# Shaping a nanobody against a Bacillus DUF4926 protein

The starting design was a 125-residue nanobody with no well-defined position on its target, a DUF4926 domain-containing protein from Bacillus.

Target sequence: MKFEQYETVVLIEDDPTEDLKKGEVGTVVMIFTEPEEAYEVEFVDEEGKTKVQKAFLPEKLKKYL

Starting nanobody: DVQLVESGGGLVNPGGSLRLSCAASGRILRFATMGWFRQAPGKEREFVVAITSGGKTYDAVSLEGRFTISRDNAKNTVYLQINSLRPEDTAVYYCASSVGRIYDGELREETVNYWGQGTLVTVSS

Structure prediction before any mutation:
Amino acid sequence: MKFEQYETVVLIEDDPTEDLKKGEVGTVVMIFTEPEEAYEVEFVDEEGKTKVQKAFLPEKLKKYL
Amino acid sequence: DVQLVESGGGLVNPGGSLRLSCAASGRILRFATMGWFRQAPGKEREFVVAITSGGKTYDAVSLEGRFTISRDNAKNTVYLQINSLRPEDTAVYYCASSVGRIYDGELREETVNYWGQGTLVTVSS
């Protein structure tokens, strides 16, 4: 697995369907292995509320360093 | 890597005040909720206070407003002001950062991505 649960990750490209930009930082909240490896990532707004939570393929993400 | 380094702990008299600092590396303060937890001897670590990237604050109701969090993004630092100190406030205080959501007005420990090493506050009895 490329990422662990609760790991901090970064989008490496825009996701215009959710109005997310390259460089947005989120948290892995769930890991899926079927039908293929995917990561549920939660992005929160400036008030600490969820603005987007959805699955991403591993190639859309990188670790926050 | 993200590193959080607390400072400002020490021995204080009851009724006194103390300001703790948490210096963060990187740009975590731009997007993370920052918070403080504490762990008294023999007890579980508990939520104290948090401040979101937008500046909204959340505090544990049981602490009755004696704990105030603030942030200075230019210095990449978060502060905890502790007033009216009591012996039961004796604990190791931990700086925390999370990109997870606030649940029920609190930053939940399981959503914390990075912890500091802790700084000891001792309130004499």

All structures and binding outcomes here were computed, not measured. Numbering is sequential along each chain, with no antibody scheme, and every change was made in the nanobody.

## Round 1: V99W+E110D

V99W+E110D seemed to diminish predicted affinity. It enlarged one CDR3 side chain and shortened another, but neither design docked reliably, so contacts could not explain the loss.

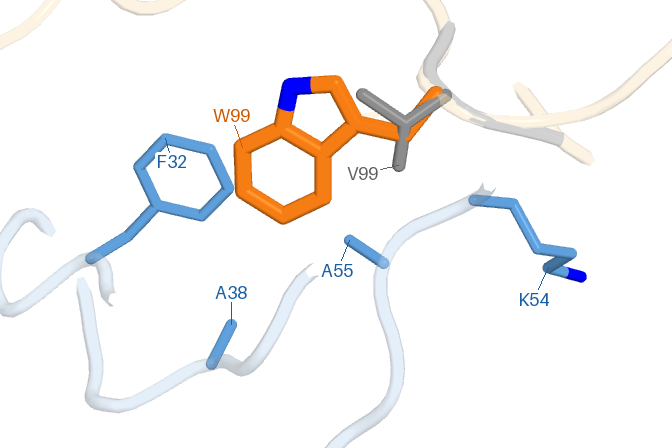
V99W near target Phe32 and Lys54, with the old binder laid onto the new pose (old side chain gray, new orange, target blue). Here and below, any dashes link polar atoms that lie close in one sampled model; the text goes by what most predictions agree on, which may be fewer bonds.

## Round 2: I102L

As a variant of the running best, I102L was predicted to bind about equally well. Leu102 in CDR3 formed a backbone hydrogen bond with target Gly48, but the unsettled starting design offered no comparison. The change was not kept.

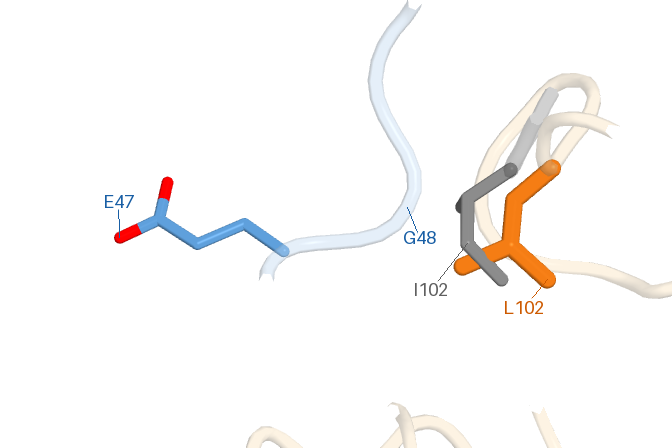
I102L beside target Glu47 and Gly48.

## Round 3: V99Y+R101N

The computed call for V99Y+R101N was a loss. CDR3 gained a ring and gave up a positive charge, yet the binder stayed unsettled, leaving the cause unclear.

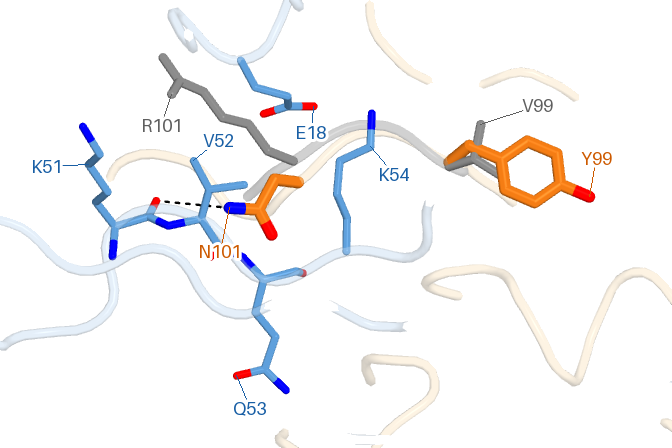
V99Y+R101N near target Lys51 to Lys54, with the old binder laid onto the new pose.

## Round 4: N113A+Y114V

With N113A+Y114V, predicted affinity rose greatly, making this the running best. The binder now settled, with Ala113 brushing target Thr8 and Leu65, and Val114 grazing Leu65. Such light contacts suggested that smaller side chains had made room for CDR3, though neither change was tested alone.

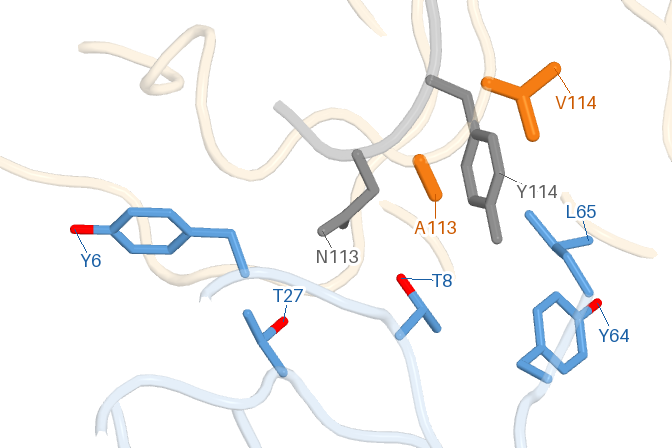
N113A+Y114V near target Thr8, Tyr64 and Leu65.

## Round 5: R27K+T111V

R27K+T111V made the modelled binder stickier and was carried forward. Binder position 27, in CDR1, had no lasting contact either way. In CDR3, Thr111 had only skimmed target Tyr6 and Thr27, whereas Val111 packed against Tyr6. Swapping a hydroxyl for a methyl plausibly suited that ring, although the two changes were not separated.

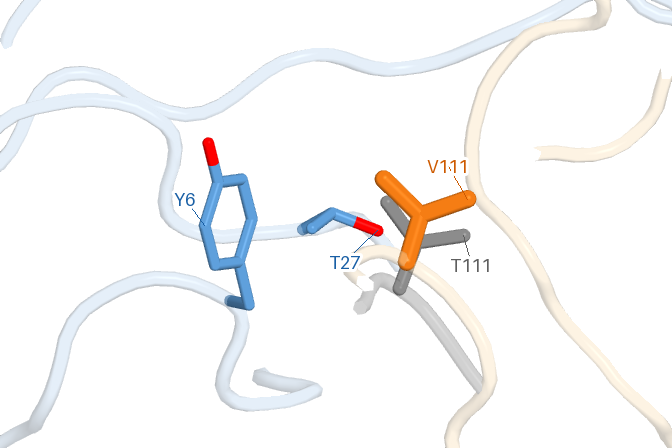
T111V beside target Tyr6 and Thr27.

## Round 6: G54K+R101Y

G54K+R101Y seemed to diminish predicted affinity sharply. Gly54 in CDR2 had shared a backbone hydrogen bond with target Glu46, and Arg101 had rested against target Glu42. The variant had no reliable placement. Losing either glycine's flexibility or arginine's charge could have been responsible.

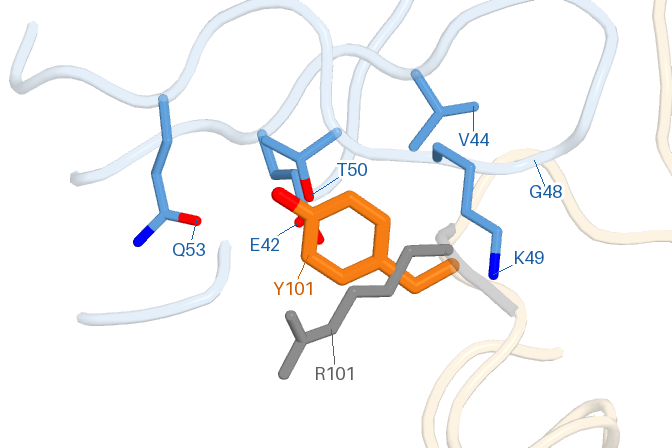
R101Y near target Glu42 and Val44, with the variant laid onto the earlier pose.

## Round 7: V99Y

V99Y was a stronger predicted binder and became the running best. Val99 had packed on target Val25 and Gly26. Tyr99 kept Val25 and reached target Tyr64, adding both packing and a hydrogen bond, as a long ring with a polar tip can.

The neighbors shifted too. Val111 gained target Thr27 and Ala113 gained Thr8 and Tyr64, while binder Val2 lost Leu65 and Phe31 lost Val25 and Tyr64. The same tyrosine had been part of round 3's loss, so its value apparently depended on the surrounding sequence.

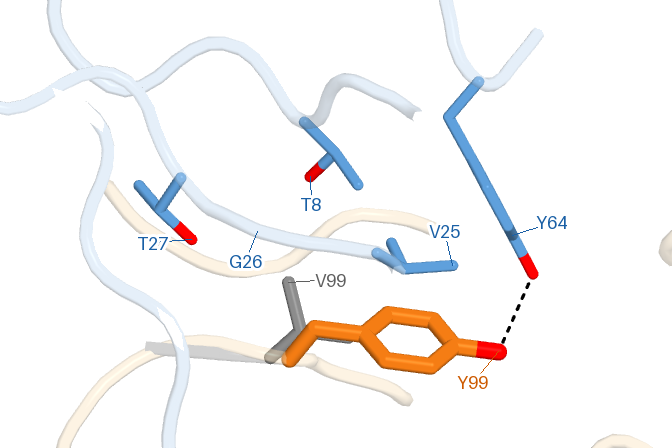
V99Y beside target Val25 and Tyr64.

## Round 8: G54A

The computed call for G54A was a loss. Ala54 kept the backbone bond to target Glu46 and added packing there, and binder Ser53 bonded to Glu46's backbone. However, binder Lys56 lost its packing and salt bridge with target Glu47. One methyl group apparently shifted CDR2 enough to cost more than it added.

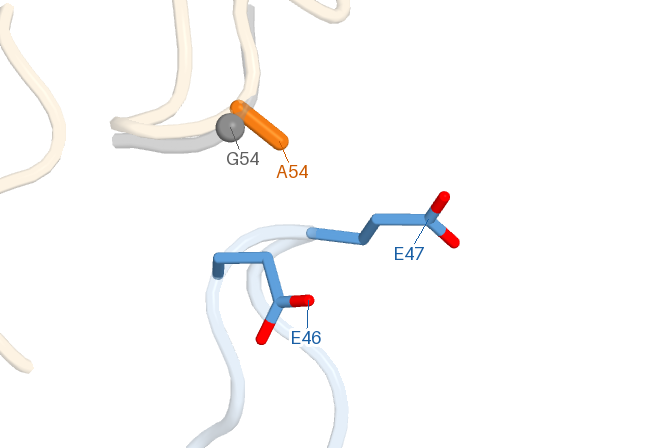
G54A beside target Glu46 and Glu47.

## Round 9: I102T

As a result of I102T, much predicted affinity was lost. Ile102 had packed on target Gly48 and bonded to its backbone, but the smaller, polar threonine hardly reached it. Lys56 also let go of Glu47, suggesting that CDR2 and CDR3 held this target loop cooperatively.

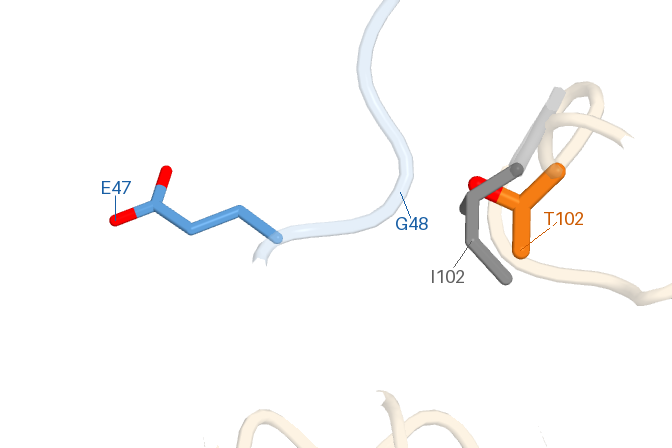
I102T beside target Glu47 and Gly48.

## Round 10: Y99R+I102L

Y99R+I102L left the modelled binder far less sticky. Arg99 packed on target Thr8 and Val25 but abandoned Tyr64, while Leu102 kept the Gly48 hydrogen bond without the packing. The Lys56 salt bridge and the Val111–Thr27 and Ala113–Thr8 contacts also went. Although I102L had been neutral in the starting design, either change could have contributed here.

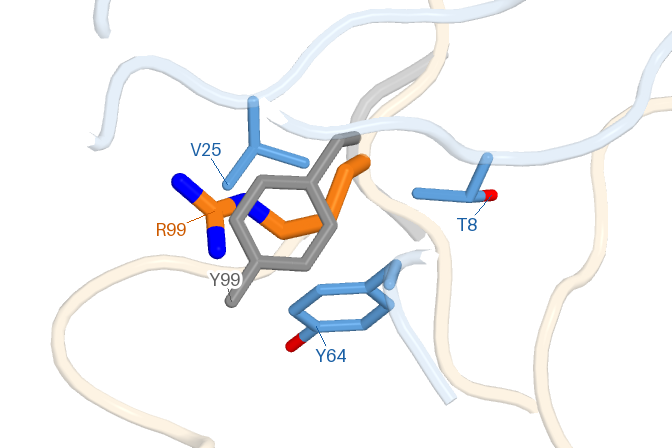
Y99R near target Thr8, Val25 and Tyr64.

## Round 11: T52N+G54V

T52N+G54V seemed to cut predicted affinity severely. Position 52 in CDR2 still packed on target Glu47, but its hydrogen bond moved from Glu46's backbone to Glu47's. Val54 packed on both glutamates and lost glycine's backbone bond. Ser53 gained a bond to Glu46, while binder Lys56 and Tyr58 lost their holds on Glu47. Extra packing apparently could not replace the original polar network.

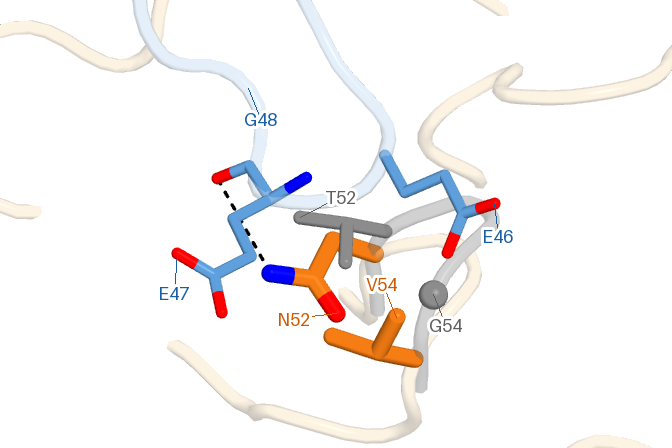
T52N+G54V beside target Glu46, Glu47 and Gly48.

## Round 12: S53P+R101K

S53P+R101K was a weaker predicted binder than the running best. Pro53 packed on target Glu46, which serine had only grazed. Lys101 still lay against Glu42 but lacked arginine's salt bridge, and the Lys56 bridge also disappeared. Arginine's broad charged tip may have fitted better, or proline may have distorted CDR2.

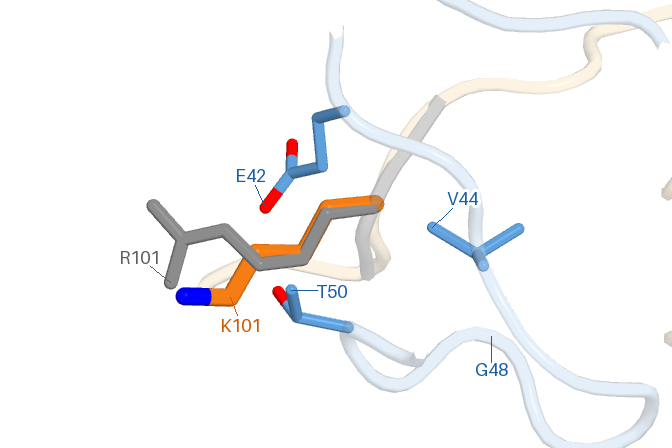
R101K near target Glu42 and Val44.

## Round 13: G54P+A113L

The computed call for G54P+A113L was a large loss. Proline has no backbone NH, and Pro54 packed on target Glu46 without glycine's hydrogen bond. Leu113 kept target Tyr64 but traded Thr8 for Leu65. Thr52's bond to Glu46, the Lys56 salt bridge and Val111's packing on Thr27 vanished, suggesting that added bulk had disturbed both loops.

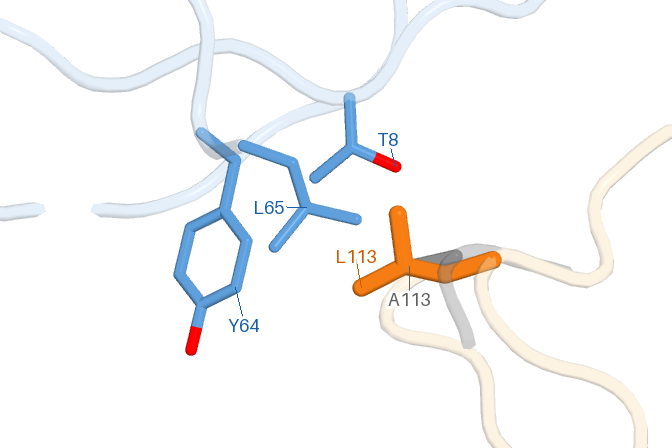
A113L near target Thr8, Tyr64 and Leu65.

## Round 14: E110L

As a result of E110L, predicted affinity fell steeply. Glu110 had packed against target Tyr6, and with leucine the binder no longer docked reliably. That contact alone did not explain the drop; the glutamate may also have supported CDR3's shape.

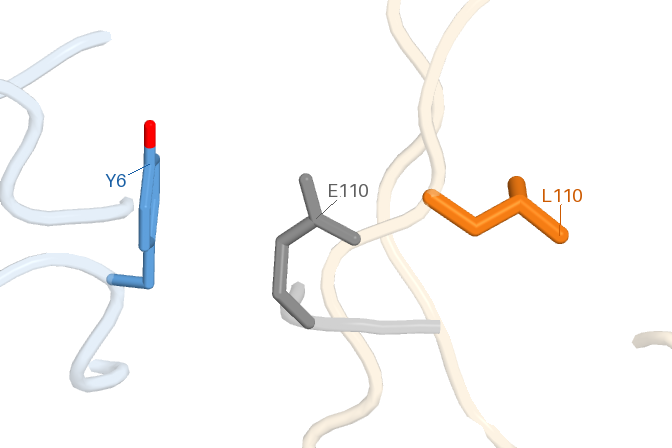
E110L near target Tyr6, with the variant laid onto the earlier pose.

## Round 15: K56Y+R101N

K56Y+R101N rendered the modelled binder much less sticky. Lys56 and Arg101 had packed and formed salt bridges with target Glu47 and Glu42, respectively. With both made neutral, no dependable pose remained, consistent with this acidic surface needing positive partners.

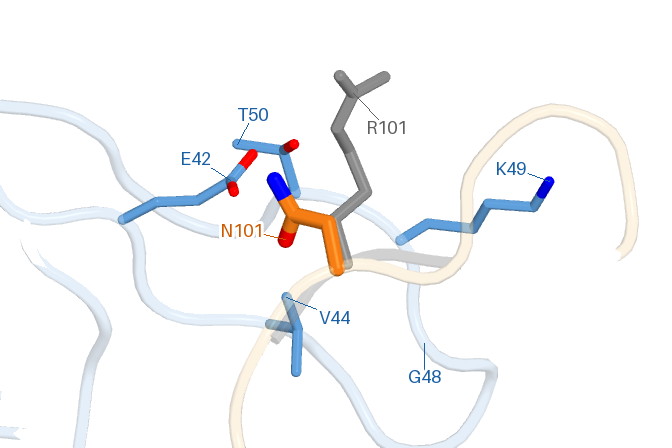
R101N near target Glu42 and Val44, with the variant laid onto the earlier pose.

## Round 16: Y99R+I102T

Y99R+I102T seemed to diminish predicted affinity greatly. It replaced the ring that engaged target Val25 and Tyr64 and the side chain that covered Gly48, and the binder's placement became uncertain. I102T had been costly alone, so arginine's share was unclear.

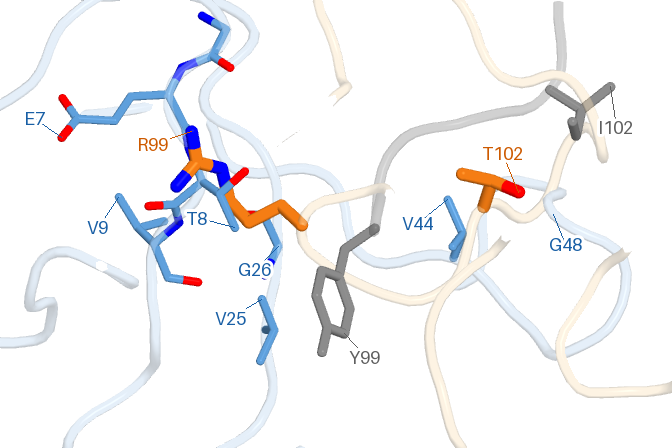
Y99R+I102T near target Val25 and Gly48, with the variant laid onto the earlier pose.

## Round 17: K56N+G100W

K56N+G100W was a far weaker predicted binder. Gly100 in CDR3 had lightly touched target Thr27 and Val44. Trp100 packed on target Tyr6, Thr27, Val29 and Glu42 and hydrogen-bonded to Glu42, while Ser53 gained a bond to Glu46.

But Asn56 scarcely reached Glu47, Tyr58 lost its bond there, Arg101 lost its packing on Glu42, and Ile102 lost its Gly48 bond. The bulky ring may have displaced its neighbors, though the missing lysine could also account for the drop.

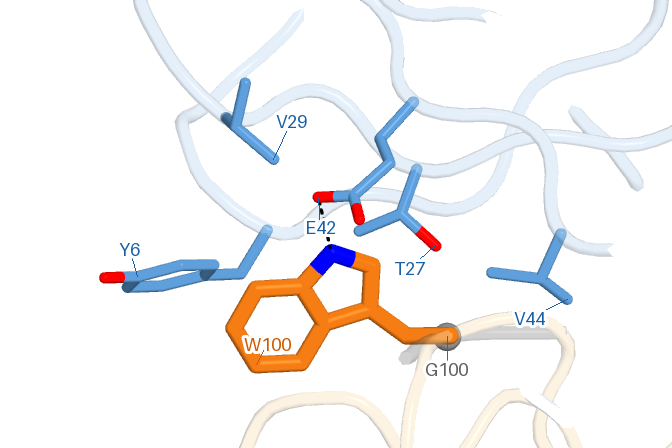
G100W beside target Tyr6, Thr27, Val29 and Glu42.

## Round 18: Y99I+A113D

The computed call for Y99I+A113D was a heavy loss, and no clear pose survived. Tyr99 and Ala113 had both packed on target Tyr64. Isoleucine could not supply tyrosine's hydrogen bond, and aspartate brought a charge to alanine's spot beside Thr8. Either might have unseated CDR3.

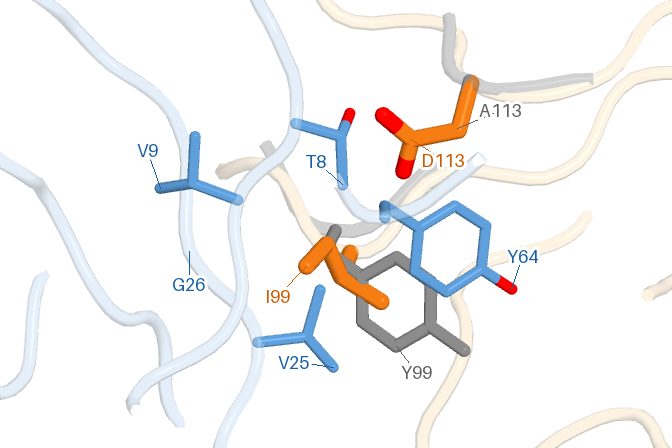
Y99I+A113D near target Thr8, Val25 and Tyr64, with the variant laid onto the earlier pose.

## The overall best design

The best design came from round 7 and carried R27K+V99Y+T111V+N113A+Y114V. It had a confidently modelled interface and far better predicted binding than the start.

Final nanobody: DVQLVESGGGLVNPGGSLRLSCAASGKILRFATMGWFRQAPGKEREFVVAITSGGKTYDAVSLEGRFTISRDNAKNTVYLQINSLRPEDTAVYYCASSYGRIYDGELREEVVAVWGQGTLVTVSS

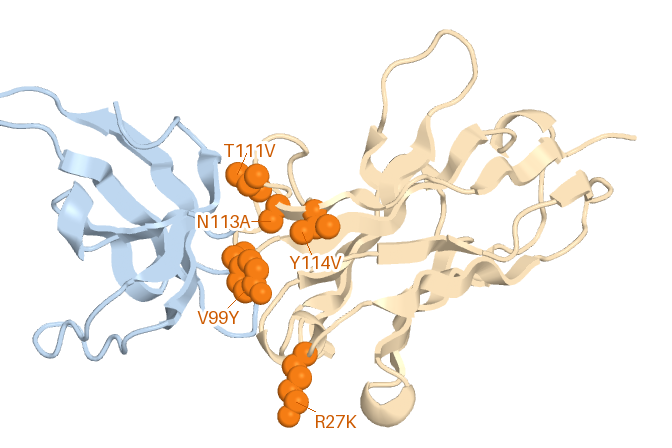
The final complex, with the target pale blue, the binder pale orange and the side chains changed from the start as orange spheres.

## What this target wants

On the patch formed by target Tyr6, Thr8, Val25, Thr27 and Tyr64, the predictions favored tyrosine at binder position 99, glutamate at 110, and compact nonpolar residues at 111, 113 and 114. Framework Val2 added packing on Tyr64.

On the acidic side, they favored Arg101 opposite target Glu42 and Lys56 opposite Glu47. The target's Glu46–Gly48 loop was held largely through its backbone, by binder Thr52, Gly54, Tyr58 and the hydrophobic Ile102.

The predictions argued against any side chain at 54, threonine at 102 and leucine at 110. Bulk at 100, bulk or charge at 113, and replacing Tyr99, Lys56 or Arg101 also fared poorly, though only in paired changes. New contacts did not pay when they came at the expense of the existing salt bridges and backbone hydrogen bonds.